# A nanobody against a DUF7661 domain-containing protein, mutation by mutation

## The starting design

The starting design is a 119-residue nanobody that sits against helical and loop residues of a DUF7661 domain-containing protein from Gammaproteobacteria. Every structure and every verdict on binding here comes from computation, not measurement.

Target sequence: MIRVNVFGRSMSVRRVGEEWQLFNESQTGMRSRVYEVVIPPELAEDQLLSYLDDIYHEQASAQHPEVRLESK

Starting nanobody: QLQLVESGGGLVQPGGSLRLSCEASGFTASRVPMYWYRQAPGKQRELVAFILHEGASGYADSVKGRFTISRDNAKNTVYLQMNSLRPEDTAIYYCVTQAARGGIMSFYWGKGTPVTVSS

Predicted complex (target, then binder):
Amino acid sequence: MIRVNVFGRSMSVRRVGEEWQLFNESQTGMRSRVYEVVIPPELAEDQLLSYLDDIYHEQASAQHPEVRLESK
Amino acid sequence: QLQLVESGGGLVQPGGSLRLSCEASGFTASRVPMYWYRQAPGKQRELVAFILHEGASGYADSVKGRFTISRDNAKNTVYLQMNSLRPEDTAIYYCVTQAARGGIMSFYWGKGTPVTVSS
Repeated sequence: MIRVNVFGRSMSVRRVGEEWQLFNESQTGMRSRVYEVVIPPELAEDQLLSYLDDIYHEQASAQHPEVRLESK
Repeated sequence: QLQLVESGGGLVQPGGSLRLSCEASGFTASRVPMYWYRQAPGKQRELVAFILHEGASGYADSVKGRFTISRDNAKNTVYLQMNSLRPEDTAIYYCVTQAARGGIMSFYWGKGTPVTVSS
């Protein structure tokens, strides 16, 4: 489970077999699966931040200018 | 009015090369992930390659070392250089992107350009 901050939104990504799964993370610890974004199985783990930056780039702001890793 | 127009497909002998182009309009291709997919007769469509805004790319195992994806931001165009072509590369090749419009994430597909590899 890789935790990411996507322009201020807490999300997580996990690899299950040949699939990448994307989730929204809530402050209460509830998560929901994001199905409308497809992450290619061929994407390497070190390309995840750049991929999510491309997908969500319209959400960038001065307060949240980038996609970055989060600690647990 | 997002549009993706592929070109450059054709008939080529095994071992030959083709360069596919995908011209984008209605958006800036360098700010979204761009993909090449292909679909052979009777098969499911499959990813061939992708390219991200900073230039990082990835490939299906079946094409690694033979195909190269690239972009020309001045022309809003993405390319697929296909070398050492094999008969199993015969397919319709589609340019694809995943983008939000009005807050709704959608896939946008070009009409495809056919590639036939045959002696």

Residues are numbered sequentially along each chain, not by an antibody scheme. In the binder's CDR1, Arg31 forms a salt bridge with target Asp53, while Pro33 and Tyr35 meet target Tyr51. CDR2 lies along target Gln47, Ser50, Tyr51 and Asp54, and its Phe50 joins framework Leu47 against target Glu42. In CDR3, Gln98, Met105 and Phe107 cover the target loop from Glu36 to Val38.

Each variant is built on the best design so far and compared with it.

## A56S

Binder Ala56, in CDR2, only grazes target Gln47. Changing it to serine is expected to help, and the mutation is carried forward. Ser56 hydrogen-bonds to that glutamine, so the added hydroxyl probably turns a near miss into a useful polar contact with little extra bulk.

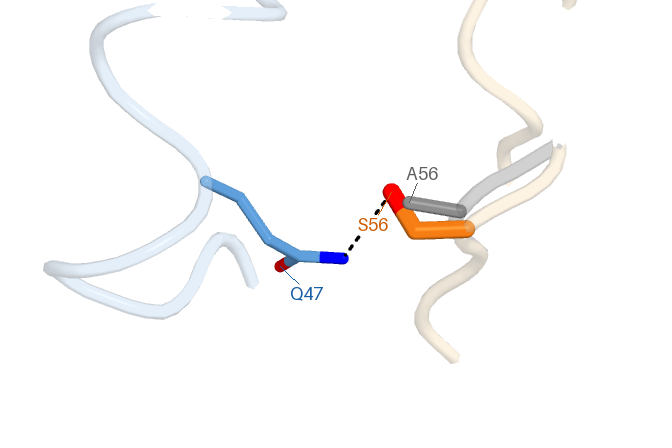
A56S beside target Gln47, with the old side chain in gray, the new one in orange and the target in blue. Dashes in these pictures mark polar contacts in a single prediction; the discussion ignores those that don't recur across predictions.

## L52F

Binder Leu52, in CDR2, rests against target Ser50 and Tyr51. Phenylalanine here brings a predicted loss, so leucine stays. The ring also reaches target Leu43 and Gln47, but binder Phe50 loses its own contact with Gln47. The larger side chain may be crowding its neighbor.

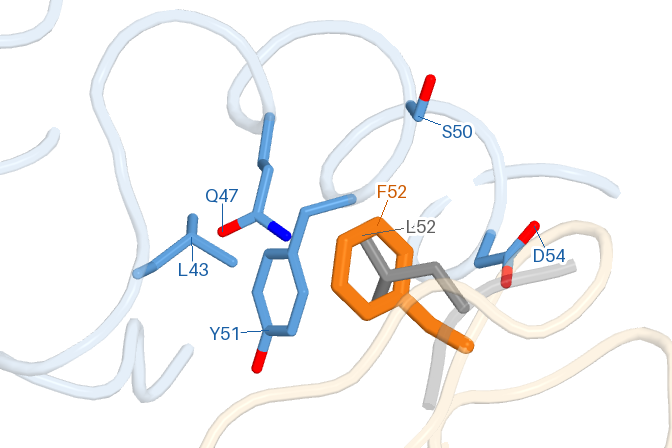
L52F with target Leu43, Gln47, Ser50, Tyr51 and Asp54.

## P33N

Binder Pro33, in CDR1, nestles among target Tyr51, Asp54 and Ile55. Asparagine is predicted to destabilize the complex severely and is not kept. The variant cannot be placed reliably on the target, so its contacts are unknown. Proline plausibly supplies both a compact nonpolar surface and a restrained backbone.

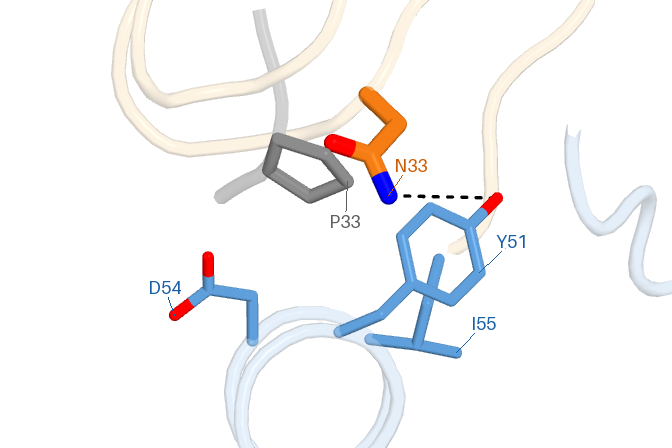
The site of P33N, with target Tyr51, Asp54 and Ile55.

## E54Y

In CDR2, binder Glu54 hydrogen-bonds to target Ser50. The switch to tyrosine is computed to be unfavorable, and glutamate remains. Tyr54 finds no lasting partner on the target, which suggests that a polar contact is given up with nothing in return.

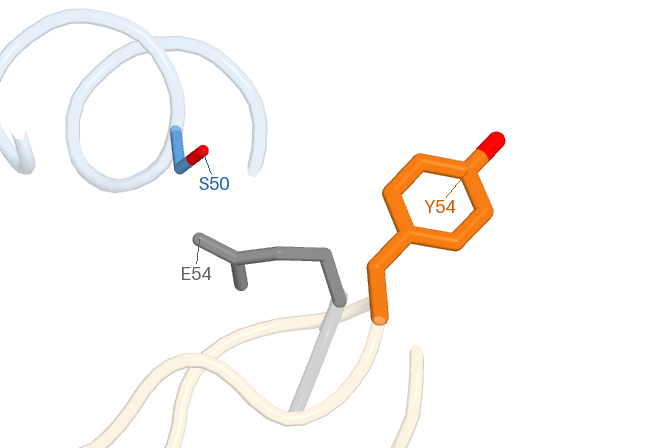
E54Y near target Ser50.

## F50N and E54Q

This variant alters CDR2 at Phe50, which lies against target Glu42, Leu43 and Gln47, and at Glu54, the partner of target Ser50. The result is a large predicted loss, and both mutations are dropped. No dependable model of the complex emerges. Losing the broad aromatic surface is a plausible cause, but the effects of the mutations cannot be separated.

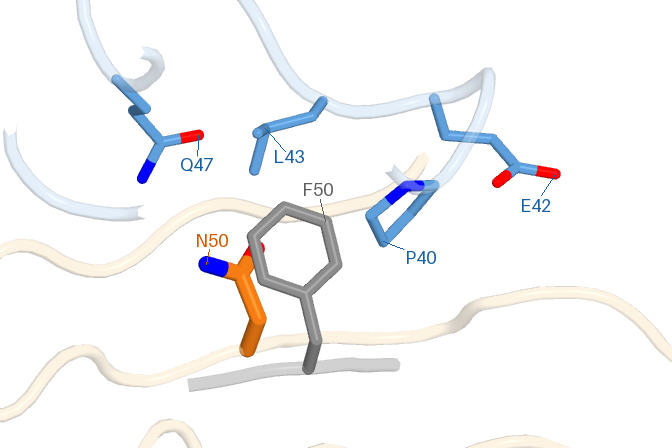
The site of F50N, with target Pro40, Glu42, Leu43 and Gln47.

## G58L

Binder Gly58, in CDR2, has only glancing contact with target Gln47. Leucine is expected to hurt, so glycine stays. The new side chain reaches target Glu42 and Leu43, while binder Phe50 gives up target Glu42 and Gln47 and picks up Pro40. As with L52F, the added bulk seems to disturb existing packing.

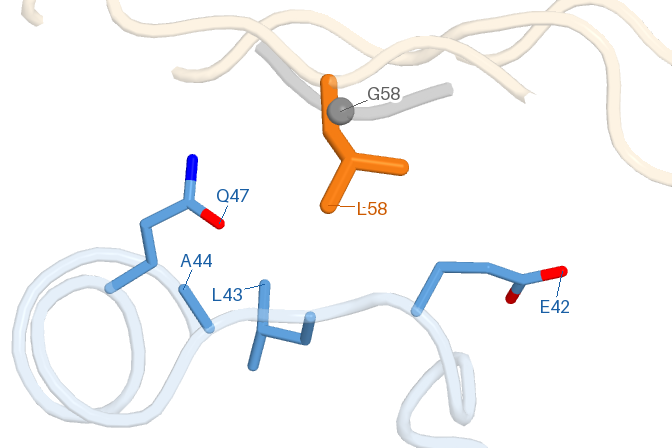
G58L with target Glu42, Leu43, Ala44 and Gln47.

## F50N and M105K

Binder Phe50, against target Glu42, Leu43 and Gln47, becomes asparagine, while CDR3 Met105, against target Glu36, Val37 and Ile55, becomes lysine. The pair is computed to be strongly unfavorable and is discarded. Its placement on the target is uncertain. Both mutations trade hydrophobic side chains for polar ones, and although the recurrence of F50N casts suspicion on it, neither is tested alone.

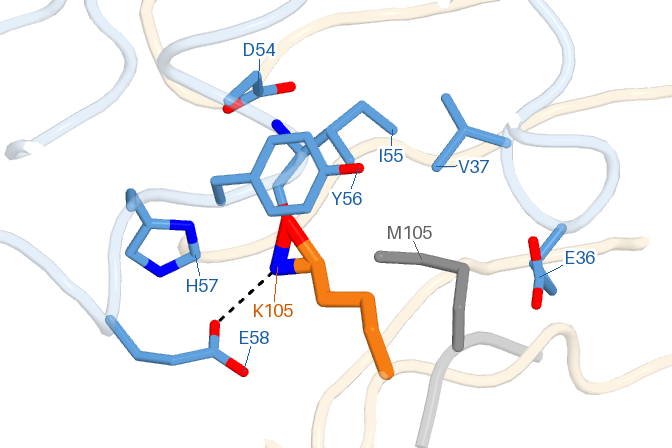
The site of M105K, with target Glu36, Val37 and Asp54 through Glu58.

## R31M and L52W

Binder Arg31, in CDR1, touches target His57 and makes a backbone hydrogen bond with it, and binder Leu52 contacts target Ser50 and Tyr51. Methionine and tryptophan at these positions are predicted to destabilize the complex greatly, and neither is kept. There is no trustworthy arrangement to inspect. Tryptophan may be too bulky, and removing a positive charge near target Asp53 may also matter.

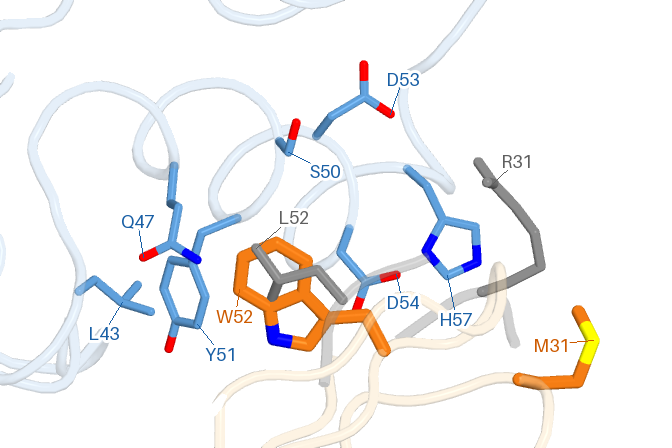
The sites of R31M and L52W, with target residues including Ser50, Tyr51, Asp53 and His57.

## F50Y

Tyrosine adds a hydroxyl to binder Phe50, whose ring meets target Glu42, Leu43 and Gln47. This is expected to hurt, and phenylalanine is retained. Tyr50 keeps those partners and even hydrogen-bonds to Gln47, so the contacts do not explain the loss. One possibility is that stripping water from the hydroxyl costs more than the bond repays.

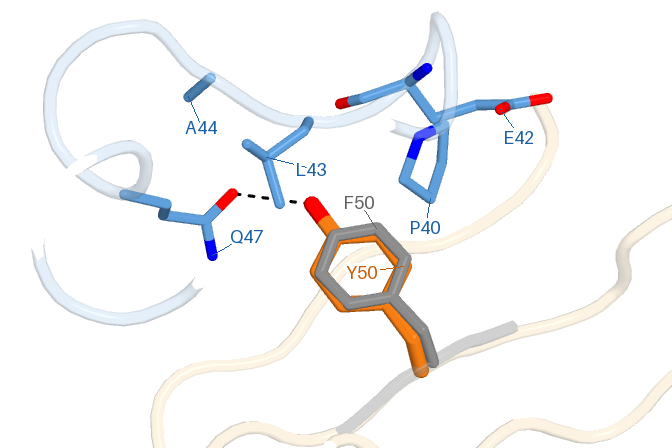
F50Y with target Pro40, Glu42, Leu43, Ala44 and Gln47.

## A29F and M105I

Binder Ala29, in CDR1, has no consistent contact with the target, whereas Met105, in CDR3, leans on target Glu36, Val37 and Ile55. Together the mutations are predicted to stabilize the complex, and both are carried forward.

Phe29 still has no steady partner. Ile105 keeps target Glu36 and Val37 and exchanges Ile55 for Tyr56, and binder Gly103 gains a backbone hydrogen bond to target Glu58. The branched, less flexible isoleucine may seat CDR3 better, though an indirect contribution from Phe29 cannot be excluded.

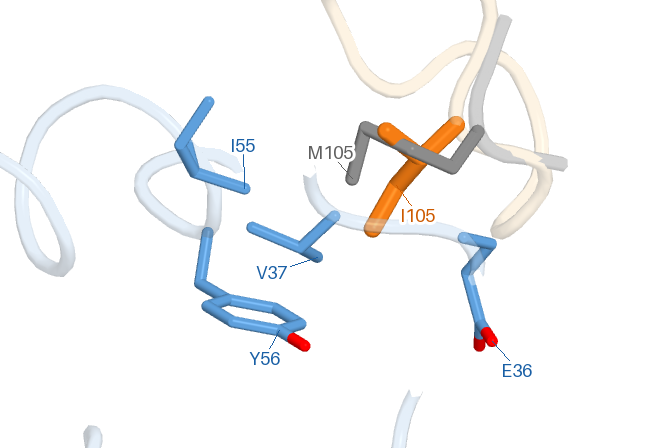
M105I with target Glu36, Val37, Ile55 and Tyr56.

## E54D and A100R

Binder Glu54, hydrogen-bonded to target Ser50, is shortened to aspartate, and CDR3 Ala100, against target Glu58, becomes arginine. A predicted loss follows, and the pair is set aside. Binder Asp54 keeps the hydrogen bond, but Arg100 merely brushes target Glu58 and Gln59, and binder Gly103 loses its bond to Glu58. Arginine may unsettle the loop without earning a salt bridge, although aspartate could share the blame.

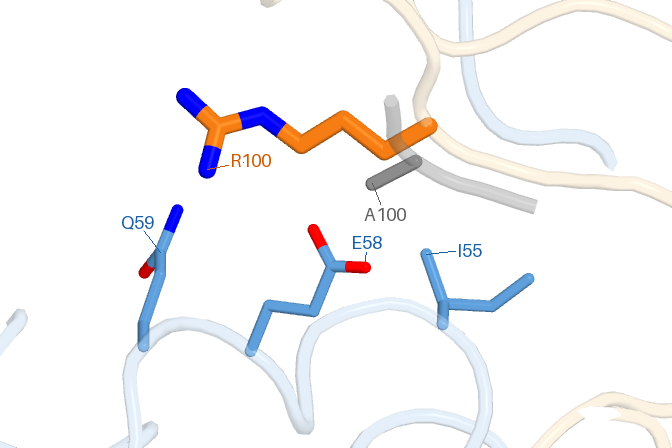
A100R with target Ile55, Glu58 and Gln59.

## L52K

Lysine replaces binder Leu52 at its contact with target Ser50 and Tyr51. The mutation is expected to hurt badly and is not adopted. Lys52 hydrogen-bonds to Ser50 and still touches Tyr51, but binder Pro33 and Tyr35 both lose their packing against that tyrosine. A long, charged side chain probably disrupts the nonpolar cluster around the ring.

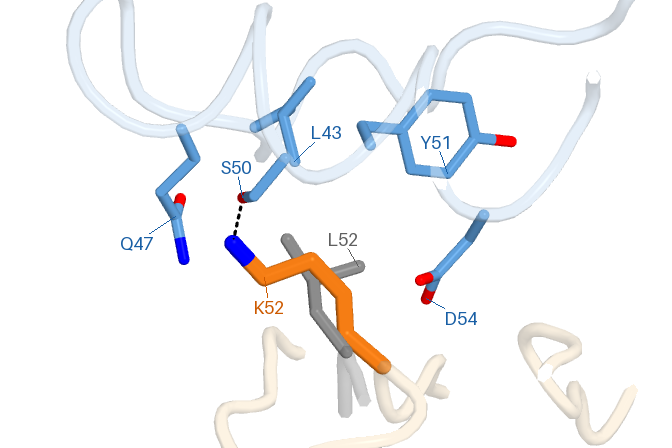
L52K with target Leu43, Gln47, Ser50, Tyr51 and Asp54.

## H53Y

Binder His53, in CDR2, lies against target Asp54 and hydrogen-bonds to it through both backbone and side chain. Tyrosine is computed to be favorable and joins the best design so far. Of those contacts only the backbone bond survives, while binder Glu54 gains packing against target Ser50. The contacts do not readily explain the gain, though the loop may settle a little differently.

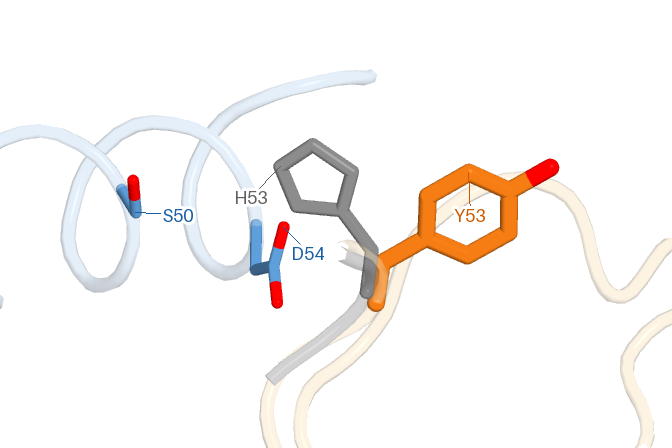
H53Y with target Ser50 and Asp54.

## P33H

Histidine takes the place of binder Pro33 among target Tyr51, Asp54 and Ile55. The predicted loss is large, and proline stays. As with asparagine, no convincing binding arrangement is found. Both results suggest a site suited to proline's small, rigid, nonpolar ring.

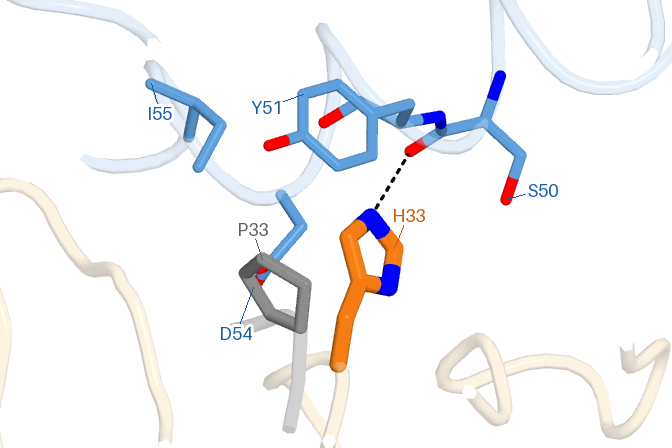
The site of P33H, with target Ser50, Tyr51, Asp54 and Ile55.

## Y35R

Binder Tyr35, in CDR1, both touches and hydrogen-bonds to target Tyr51. Arginine leaves predicted binding about the same and is not carried forward. Arg35 bonds to target Tyr51 and the Val38 backbone and rests on Pro40, while binder Gln98 loses its bond to Tyr51 and gains one to the target Glu36 backbone. These exchanges appear to cancel.

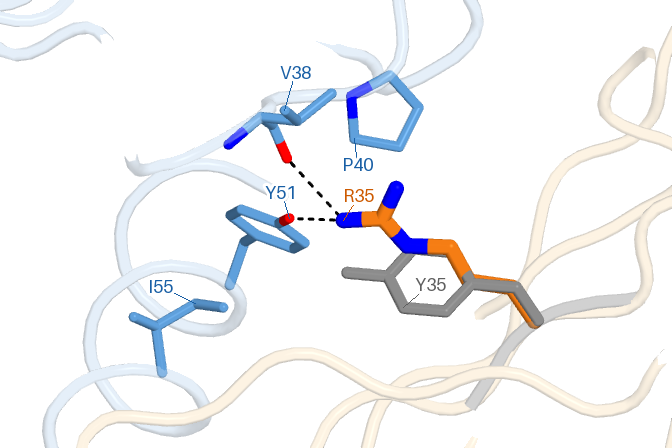
Y35R with target Val38, Pro40, Tyr51 and Ile55.

## F107L

Binder Phe107, in CDR3, covers target Val38. Leucine is computed to be roughly neutral, so phenylalanine remains. Leu107 touches the same valine, suggesting that this hydrophobic contact does not require an aromatic ring.

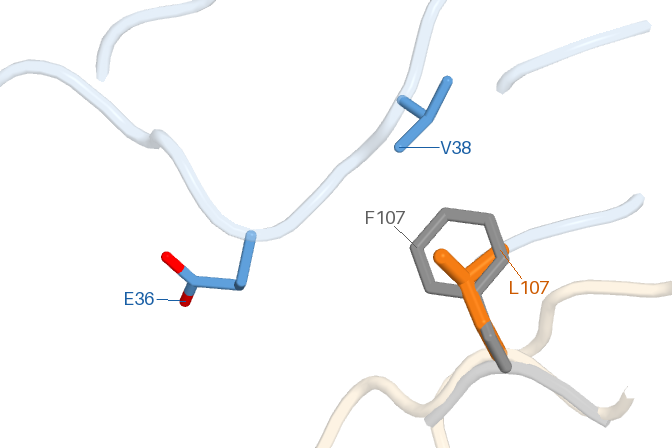
F107L with target Glu36 and Val38.

## V32A and S56T

Binder Val32, in CDR1, only skims target Asp54, and binder Ser56, in CDR2, hydrogen-bonds to target Gln47. Changing them to alanine and threonine is predicted to destabilize the complex sharply, and both mutations are dropped. The model is too uncertain to read contacts from. Alanine might leave CDR1 less well supported, or threonine's extra methyl group might crowd the glutamine, but this variant cannot distinguish the two.

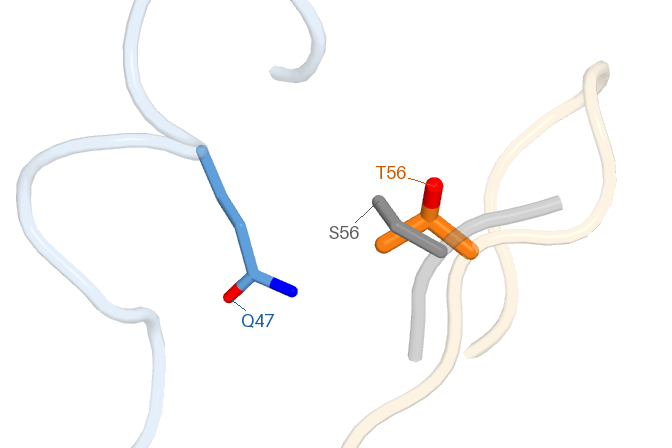
The site of S56T, with target Gln47.

## V32I

Binder Val32, at the fringe of target Asp54, is enlarged to isoleucine. Predicted binding is essentially unchanged, and valine stays. Ile32 remains marginal to the interface, although binder Ala100 gains contact with target Glu58. The extra carbon seems to be accommodated without adding anything useful.

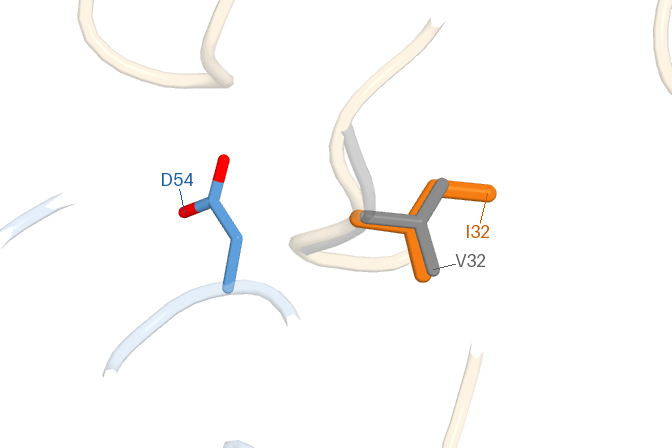
V32I near target Asp54.

## The final design

The best design overall is the variant that introduces H53Y, which also carries A56S, A29F and M105I. It represents a large predicted gain over the start, and its interface is modelled with confidence.

Final nanobody: QLQLVESGGGLVQPGGSLRLSCEASGFTFSRVPMYWYRQAPGKQRELVAFILYEGSSGYADSVKGRFTISRDNAKNTVYLQMNSLRPEDTAIYYCVTQAARGGIISFYWGKGTPVTVSS

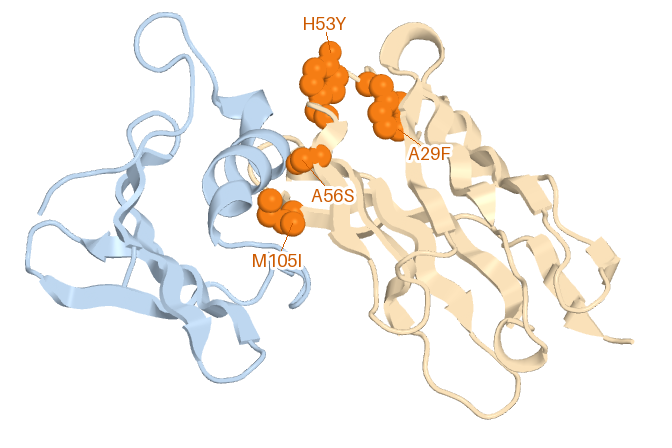
The final complex, with the target in pale blue, the binder in pale orange and the side chains changed by A29F, H53Y, A56S and M105I as orange spheres.

## What this target wants from a binder

The predictions favor snug, nonpolar packing around target Tyr51, with proline at binder position 33 and leucine at 52. Beside them, binder Phe50 supplies an aromatic face for target Pro40, Glu42, Leu43 and Gln47. Every variant that alters one of these binder positions is expected to bind less well.

Around this core, the favored design uses polar contacts: binder Ser56 and the Ser57 backbone with target Gln47, binder Arg31 with target Asp53, and binder Gln98 with target Tyr51 and the Val38 backbone. Tyrosine is preferred to histidine at binder position 53, where the backbone bonds to target Asp54, and glutamate to tyrosine at 54, beside target Ser50.

Hydrophobic CDR3 side chains suit the target loop from Glu36 to Val38: isoleucine at 105, tested only alongside Phe29, and phenylalanine or leucine at 107. The binder also tolerates arginine at 35 and isoleucine at 32.

The predictions argue against polar replacements at binder positions 33 and 50, aromatic bulk or positive charge at 52, and a large side chain at 58. They also favor judging each new contact by what it costs its neighbors, since extra packing can displace packing the binder already has.